Scientist: The target is the bacterial ribonuclease VapC: MKYMLDTNILIYLLKHRPPSVAQRINALPIEDQLCMSFITYAELLKGAERSTRKNAVQQQLNQLTQQVPVLYPIDARICQHYAEQFTRLKLAGTPIGANDLWIACHALAENATLVTHNIREFERVQELSVITWVE

The starting binder is a nanobody, numbered sequentially along its chain: EVQLVESGGGLVQTGGSLRLSCTASGSISSLWLVGWYRQVPGTQYELVAGIDFLGITKYEDSVKGRFTISRDNAKNTLYLQMNSLKPEDTGMYYCAGKNYAEPGQSWGQGTQVTVSS

Predicted complex (target, then binder):
Amino acid sequence: MKYMLDTNILIYLLKHRPPSVAQRINALPIEDQLCMSFITYAELLKGAERSTRKNAVQQQLNQLTQQVPVLYPIDARICQHYAEQFTRLKLAGTPIGANDLWIACHALAENATLVTHNIREFERVQELSVITWVE
Amino acid sequence: EVQLVESGGGLVQTGGSLRLSCTASGSISSLWLVGWYRQVPGTQYELVAGIDFLGITKYEDSVKGRFTISRDNAKNTLYLQMNSLKPEDTGMYYCAGKNYAEPGQSWGQGTQVTVSS
Repeated sequence: MKYMLDTNILIYLLKHRPPSVAQRINALPIEDQLCMSFITYAELLKGAERSTRKNAVQQQLNQLTQQVPVLYPIDARICQHYAEQFTRLKLAGTPIGANDLWIACHALAENATLVTHNIREFERVQELSVITWVE
Repeated sequence: EVQLVESGGGLVQTGGSLRLSCTASGSISSLWLVGWYRQVPGTQYELVAGIDFLGITKYEDSVKGRFTISRDNAKNTLYLQMNSLKPEDTGMYYCAGKNYAEPGQSWGQGTQVTVSS
């Protein structure tokens, strides 16, 4: 299984609250893979820019990305998913946040399961596998 | 690719102690869950003691209070202090770590621990 971790899940992991995120990762089969979208990495870097402890947060992020790699798009599939999902959600009157839609479309392009605590928002994205590790 | 080499196994009497060492060729802190495993006959390997990304330790119930895992990142070395050893602790002990970035598990070749009556 390939899991894409969203911004809030990674923040929960780094803050050790709740402990269920780390526990689930520790229990994953050895063949499973973790990653994050480049959009998620941008959001984490934005949080670091606002921190009074910027250098310490950046070191923590550098360690995190060694174990949860940042994925960058390699072709147009993320754009194709974005166009389809944006149009469908707009016509349905149920839009989602811009960054969240890009993250969802990146997960679709990667054939990844999105790990998030915001299930209700992401379950509106068609064909996206969504789970939470927060209990 | 991180290579792991175990040492410190041997023959010891019941109630004795051993300290296992595992030295990594690369950064041992790059492994998500690094720890000591032993093979249970007829089954898969079971985690005896481990340290996760956050530095939190985990122990198999049968070794709690007797075994202590520790990690020295500067020396790229993982340790297992084994106290109050019992004959049922006899087995092949492996150092291993999980990698979820490039899926797989790095394994050492193992070190034998034999606890005599």

Colleague: All structures and binding outcomes here are computed, not measured.

Scientist: The first trial is F53T/P103A. The binder's F53, in CDR2, rests against target L14, L64 and Q67, and its P103, in CDR3, against target E31, D32 and Q33. Do these mutations hurt binding?

Colleague: No, predicted binding is essentially unchanged, so the start remains our reference, the best design so far. T53 keeps only target Q67, while A103 keeps E31 and Q33. The lost contacts appear dispensable here.

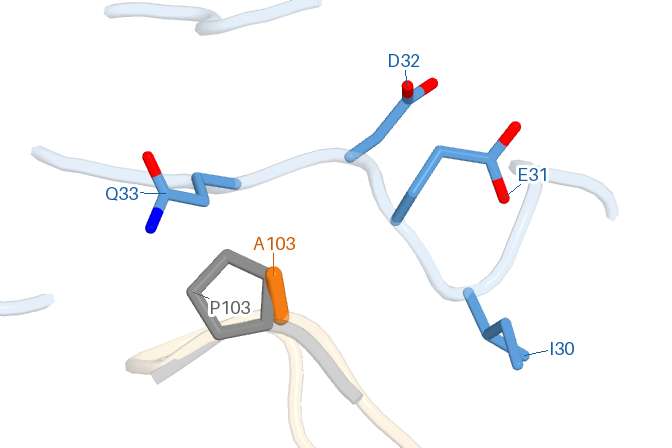
P103A, with the old side chain gray, the new one orange, and target I30 through Q33 blue. The close-ups each come from a single predicted structure, whose polar contacts are dashed; the text goes by what most predictions agree on, which may be fewer bonds.

Scientist: The binder's W32, in CDR1, touches target L13, I25 and Q67. It and binder D52 both hydrogen-bond to target N26. What is your verdict on W32Y/D52Y?

Colleague: Unfavourable; predicted binding goes down. No reliable pose emerges. Tyrosines may fit poorly around target N26, but neither mutation can be singled out.

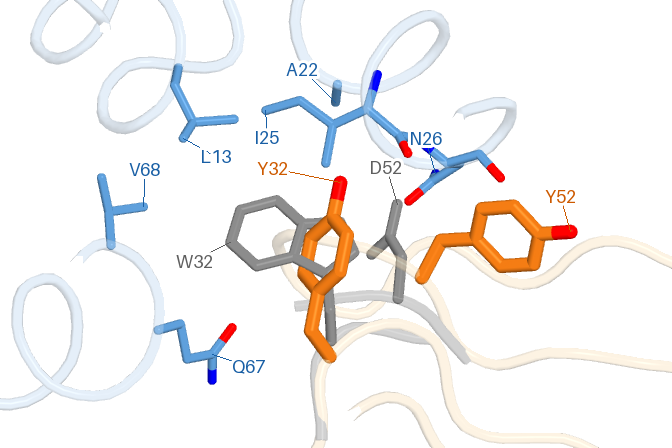
W32Y/D52Y laid onto the reference pose, near target L13, I25, N26 and Q67.

Scientist: In CDR1, S29 hydrogen-bonds through its backbone to target Q67, which binder L31 only grazes. Would S29K/L31S mature affinity?

Colleague: No, it erodes predicted affinity. The binder's placement becomes uncertain, so contacts cannot tell us why.

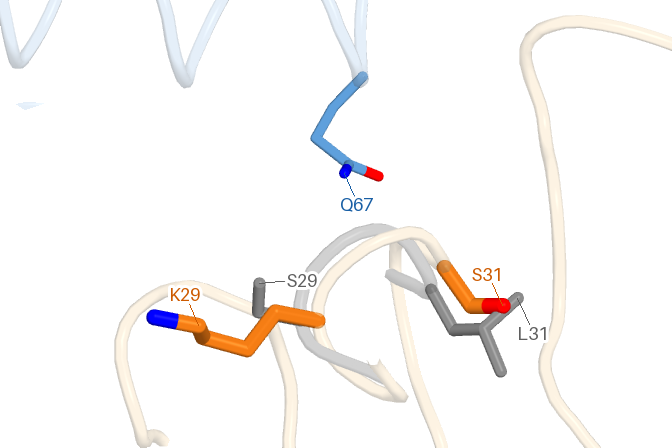
S29K/L31S beside target Q67.

Scientist: The binder's A101 sits against target P69, and its backbone bonds to target Q33. Does A101S hurt?

Colleague: Yes, it hurts modelled binding, and no dependable pose remains. A hydroxyl may be unwelcome against the nonpolar proline ring.

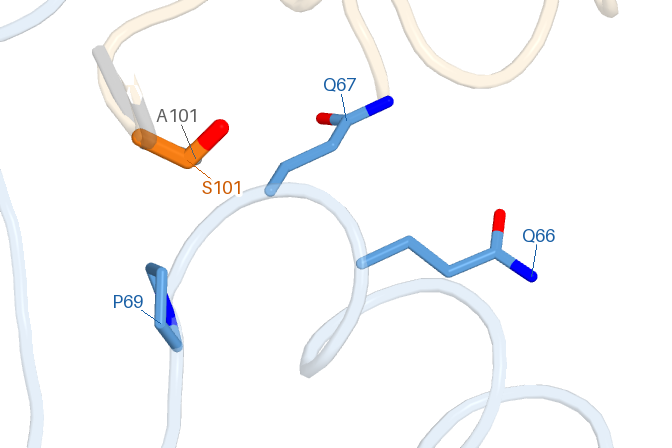
A101S with target Q66, Q67 and P69.

Scientist: How would you judge F53R/G104Y? Binder F53 meets target L14, L64 and Q67, while binder G104 shares a backbone hydrogen bond with target I30.

Colleague: Unfavourably; computed binding falls. The pose is unresolved, though a charge beside leucines or a ring replacing glycine could each be costly.

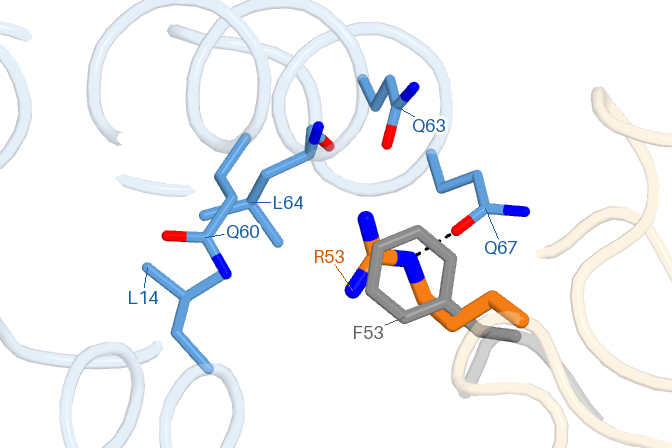
F53R among target L14, Q63, L64 and Q67.

Scientist: Binder P103 lies along target E31 to Q33, and binder Q105 against target I30. Is P103T/Q105L affinity-maturing?

Colleague: No, expected affinity drops. Without a trustworthy pose, the cause stays open.

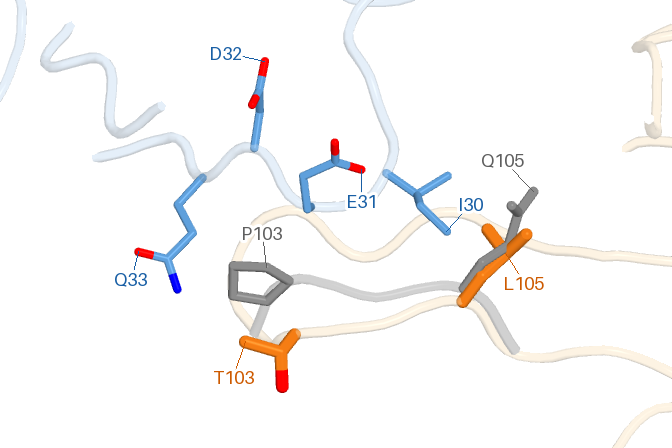
P103T/Q105L alongside target I30 through Q33.

Scientist: The binder's Y100 nestles among target I25, L28 and L34, hydrogen-bonding to their backbones. Does Y100Q harm binding?

Colleague: Yes, predicted binding weakens. The binder has no clear placement, perhaps because glutamine cannot replace an aromatic ring in that hydrophobic patch.

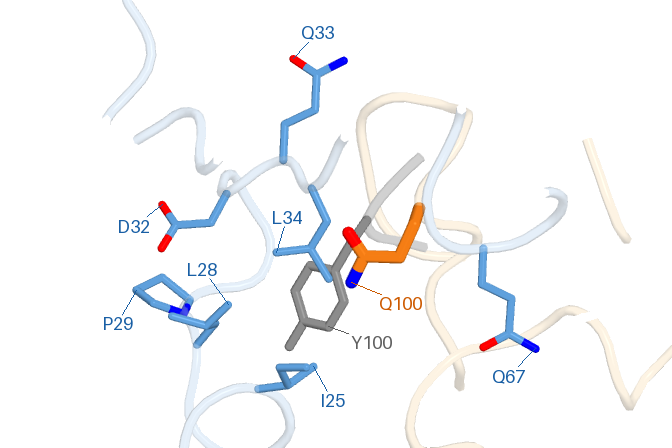
Y100Q laid onto the reference pose, near target I25, L28 and L34.

Scientist: What about I56H/K98R? Binder I56, in CDR2, has no steady contact. Binder K98, in CDR3, touches target I30 and bonds to the backbone of N26 and L28.

Colleague: Favourable; predicted binding rises, and this becomes the reference. H56 touches and hydrogen-bonds to target H16. R98 stays against target I30 and bonds to the backbone of L28, P29, I30 and D32. Binder S30 and W32 gain backbone bonds to target Q67, while binder Y100 loses its bond to target L28. Arginine's broad hydrogen-donating group plausibly suits this loop's carbonyls, but either mutation could account for the gain.

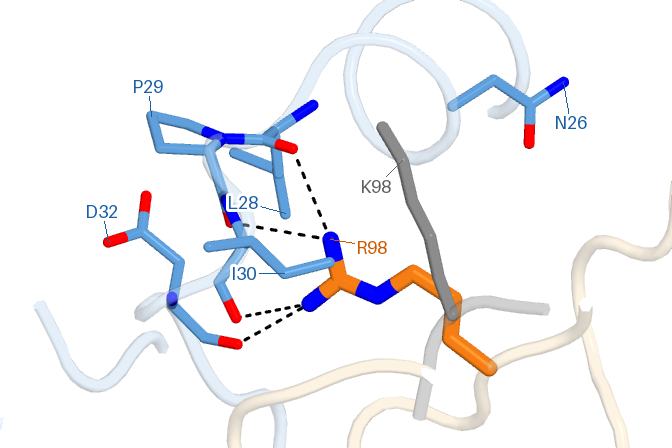
K98R beside target N26, L28, P29, I30 and D32.

Scientist: Binder F53 now touches target Q63, L64 and Q67. Binder Y100 still occupies its hydrophobic patch and bonds to the backbone of target I25. Would F53W/Y100F mature affinity?

Colleague: Yes, predicted affinity improves, and both mutations join the reference. W53 keeps those neighbours and also reaches target L14. F100 loses the bond to target I25 but retains the packing and the backbone pairing with target L34. The ring seems to matter more than the hydroxyl, though neither mutation is isolated.

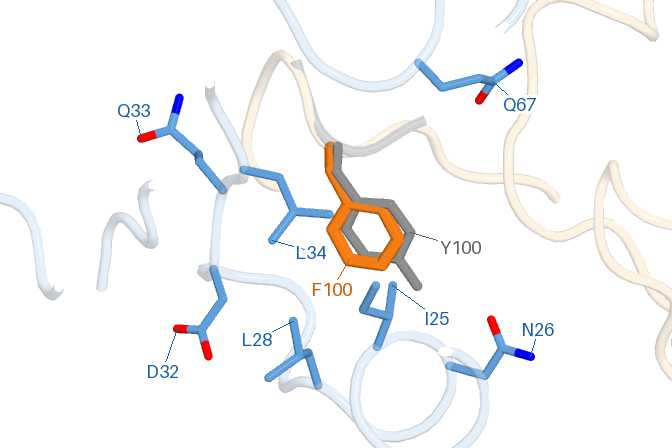
Y100F among target I25, L28 and L34.

Scientist: Binder G104 pairs with the backbone of target I30. Does G104L hurt?

Colleague: Yes, modelled binding declines. L104 finds no lasting contact. Binder F100 and A101 lose their backbone bonds to target L34 and Q33, and binder L54 leaves target L13. Leucine may distort CDR3.

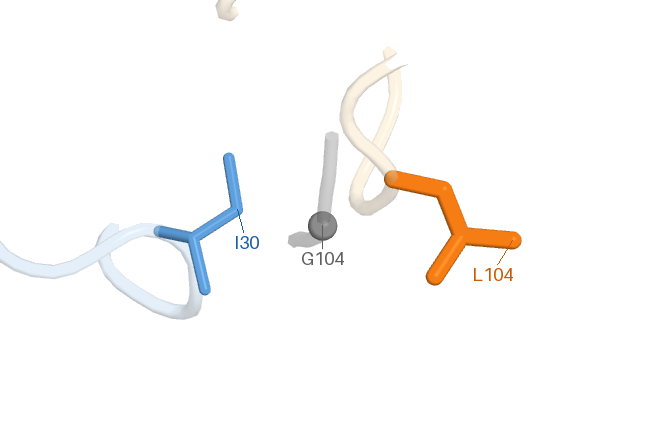
G104L next to target I30.

Scientist: Your verdict on L54V/G104V? Binder L54 leans on target L13, and binder G104 has that bond to target I30.

Colleague: Strongly unfavourable; predicted binding falls sharply, with no credible pose. Branched valine may strain CDR3, and a shorter residue 54 may lose hydrophobic contact.

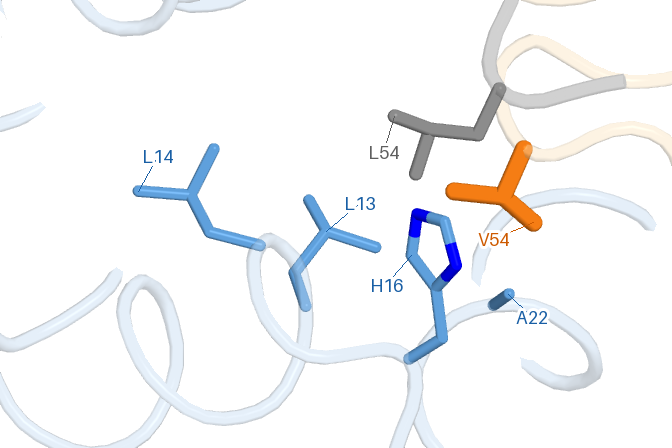
L54V near target L13, L14, H16 and A22.

Scientist: Binder L31 brushes target Q67. Binder W32 now contacts target L13, I25, L34, Q67 and V68, and bonds to N26 and Q67. Would L31V/W32Y improve affinity?

Colleague: No, it erodes computed affinity. V31 stays peripheral. Y32 keeps only target I25 and Q67, including its backbone bond to the latter. Tyrosine may retain much of tryptophan's bulk while offering less in return, though L31V could contribute.

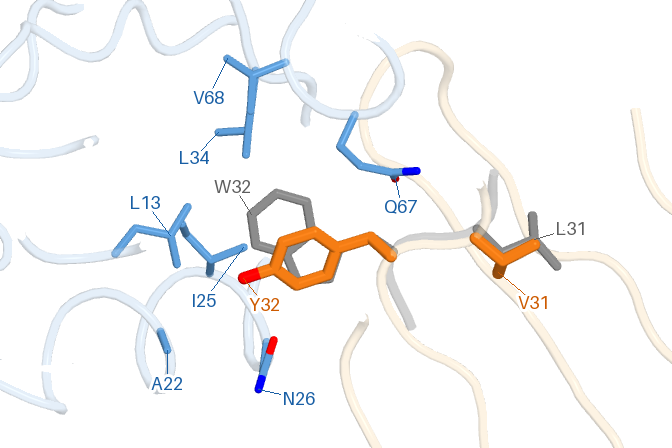
L31V/W32Y with target L13, I25, N26, L34 and Q67.

Scientist: Does G104N hurt, given the glycine's backbone bond to target I30?

Colleague: No, predicted binding holds level, and the reference stays. N104 only skims target I30. Binder W32, L54 and F100 gain contacts with target L64, L14 and Q67, respectively. Meanwhile, binder W32 and D52 lose bonds to target Q67 and N26, and binder L54 leaves target L13. Asparagine adopts glycine-like backbone shapes more readily than leucine, valine or tyrosine, which may explain the tolerance.

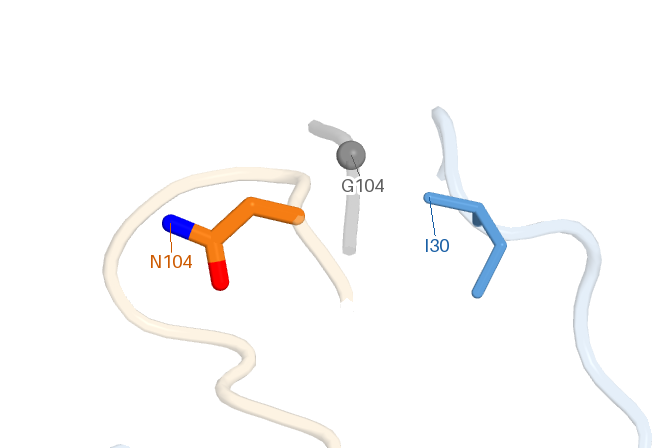
G104N next to target I30.

Scientist: How do you rate W32G? The binder's tryptophan spans target L13, I25, L34, Q67 and V68, with bonds to N26 and Q67.

Colleague: Highly favourable; predicted binding rises greatly, making this the reference. G32 keeps just the backbone bond to target Q67. Binder D52 settles against target N26, and binder L54 against target L14. Binder W53 trades target L14 and L64 for L13, while binder H56 loses its bond to target H16. The contacts alone don't explain so large a gain. Perhaps removing the bulk, which tyrosine would not do, lets neighbouring loops seat better.

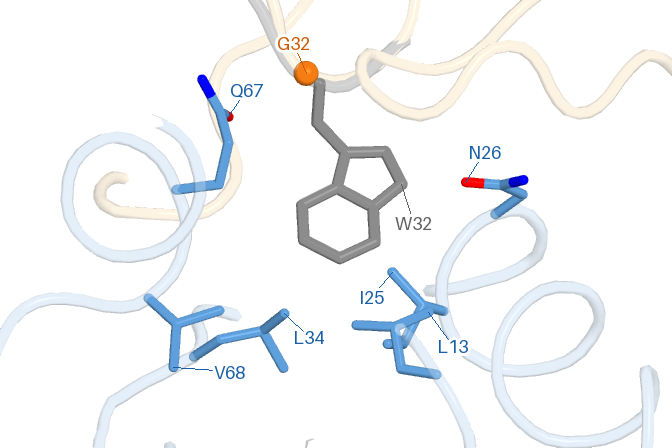
W32G with target L13, I25, N26, L34, Q67 and V68.

Scientist: Binder L33 touches target N26, and binder P103 touches target E31 and Q33. Is L33I/P103N affinity-maturing?

Colleague: No, expected affinity drops steeply. Both positions keep their neighbours, N103 adds a bond to target Q33, and binder W53 gains bonds to target Q63 and contact with V68. But binder N99 and A101 lose bonds to target Q66 and Q33, and binder D52 no longer rests on target N26. A shift in CDR3 may outweigh the additions.

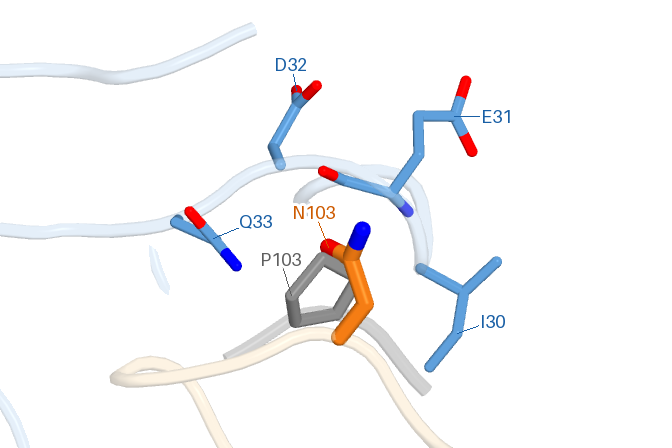
P103N alongside target I30 through Q33.

Scientist: The binder's E102 lightly brushes target D32 and Q33. Does E102I cost any binding?

Colleague: No, predicted binding is about the same, so the reference keeps E102. I102 makes equally faint contact, suggesting that this side chain contributes little.

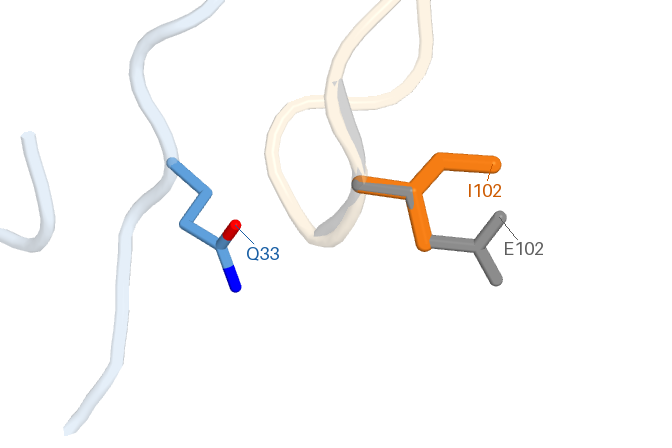
E102I near target Q33.

Scientist: And your verdict on L33F/R98K? Binder L33 meets target N26, while binder R98 lies on target I30 and bonds to the backbone of L28, P29 and D32.

Colleague: Unfavourable; modelled binding goes down. F33 still meets target N26, and K98 bonds to the backbone of target N26 and L28 but leaves I30. Binder N99, A101 and G104 lose bonds to target Q66, Q67 and I30, although binder W53 gains contacts with target Q63 and V68. That fits arginine anchoring CDR3, but L33F may share the blame.

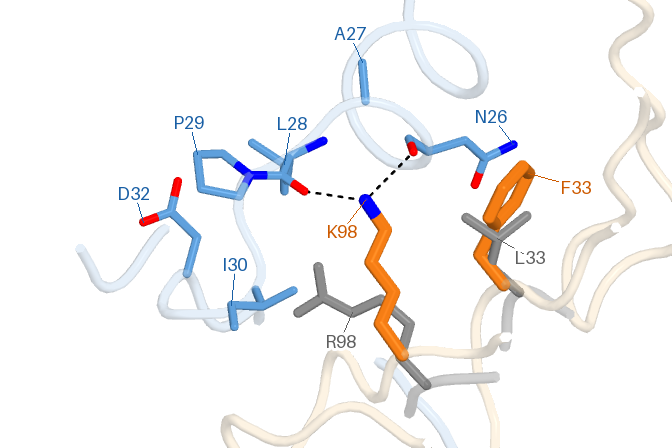
L33F/R98K beside target N26 through I30, and D32.

Scientist: Binder L31 grazes target Q67, and binder L54 lies against target L13 and L14. Would L31A/L54F mature affinity?

Colleague: No, it severely erodes predicted affinity. A31 remains marginal, while F54 keeps target L13 but swaps L14 for H16. Binder R98 gains packing with target L28, but binder D52 and H56 lose packing with target N26 and A22, and binder N99 loses its bond to target Q66. The ring may displace CDR2, though its effect isn't isolated.

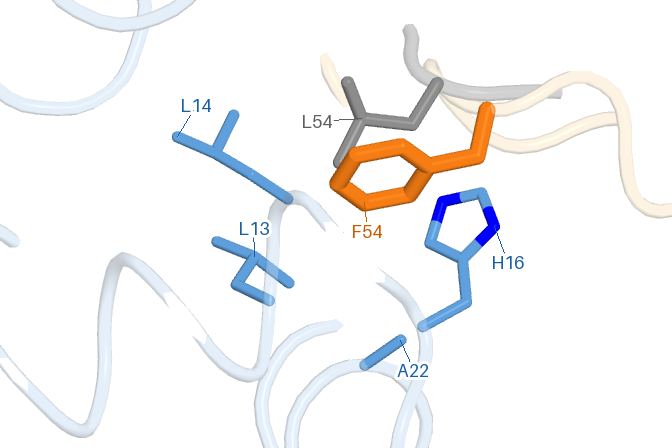
L54F near target L13, L14, H16 and A22.

Scientist: Which design comes out best overall?

Colleague: The one carrying W32G/F53W/I56H/K98R/Y100F, with a confidently modelled interface and far better predicted binding than the start: EVQLVESGGGLVQTGGSLRLSCTASGSISSLGLVGWYRQVPGTQYELVAGIDWLGHTKYEDSVKGRFTISRDNAKNTLYLQMNSLKPEDTGMYYCAGRNFAEPGQSWGQGTQVTVSS

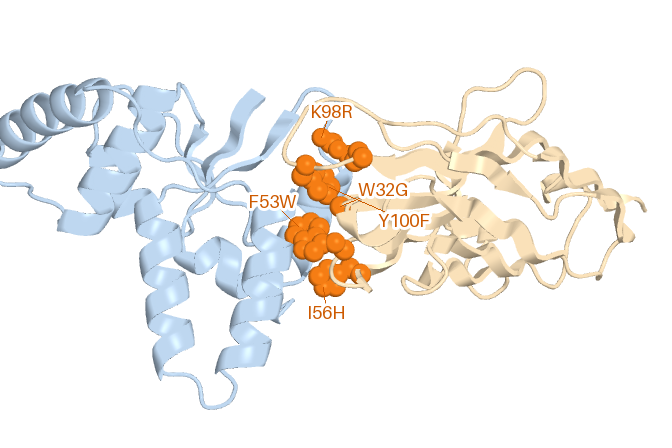
The final complex, with the target pale blue, the binder pale orange and side chains that differ from the start as orange spheres.

Scientist: So what does this target want from a binder?

Colleague: The predictions favor hydrophobic packing combined with backbone hydrogen bonds. In CDR3, that means arginine at 98 for the target backbone from L28 to D32, an aromatic ring at 100 against target I25 and L34, and alanine at 101 by target P69. Binder N99 bonds to target Q66, and G104 to target I30, though asparagine is tolerated at 104.

In CDR2, they favor tryptophan at 53 against target L13, Q63 and Q67, leucine at 54 against target L13 and L14, and histidine at 56 by target H16, with binder D52 bonding to target N26. The preferences at 53, 54, 56 and 98 rest on paired mutations. The clearest single gain is glycine at binder position 32, which needs only its backbone to engage target Q67.

On the binder, the predictions argue against bulk at 32, glutamine at 100, serine at 101 and large hydrophobic side chains at 104.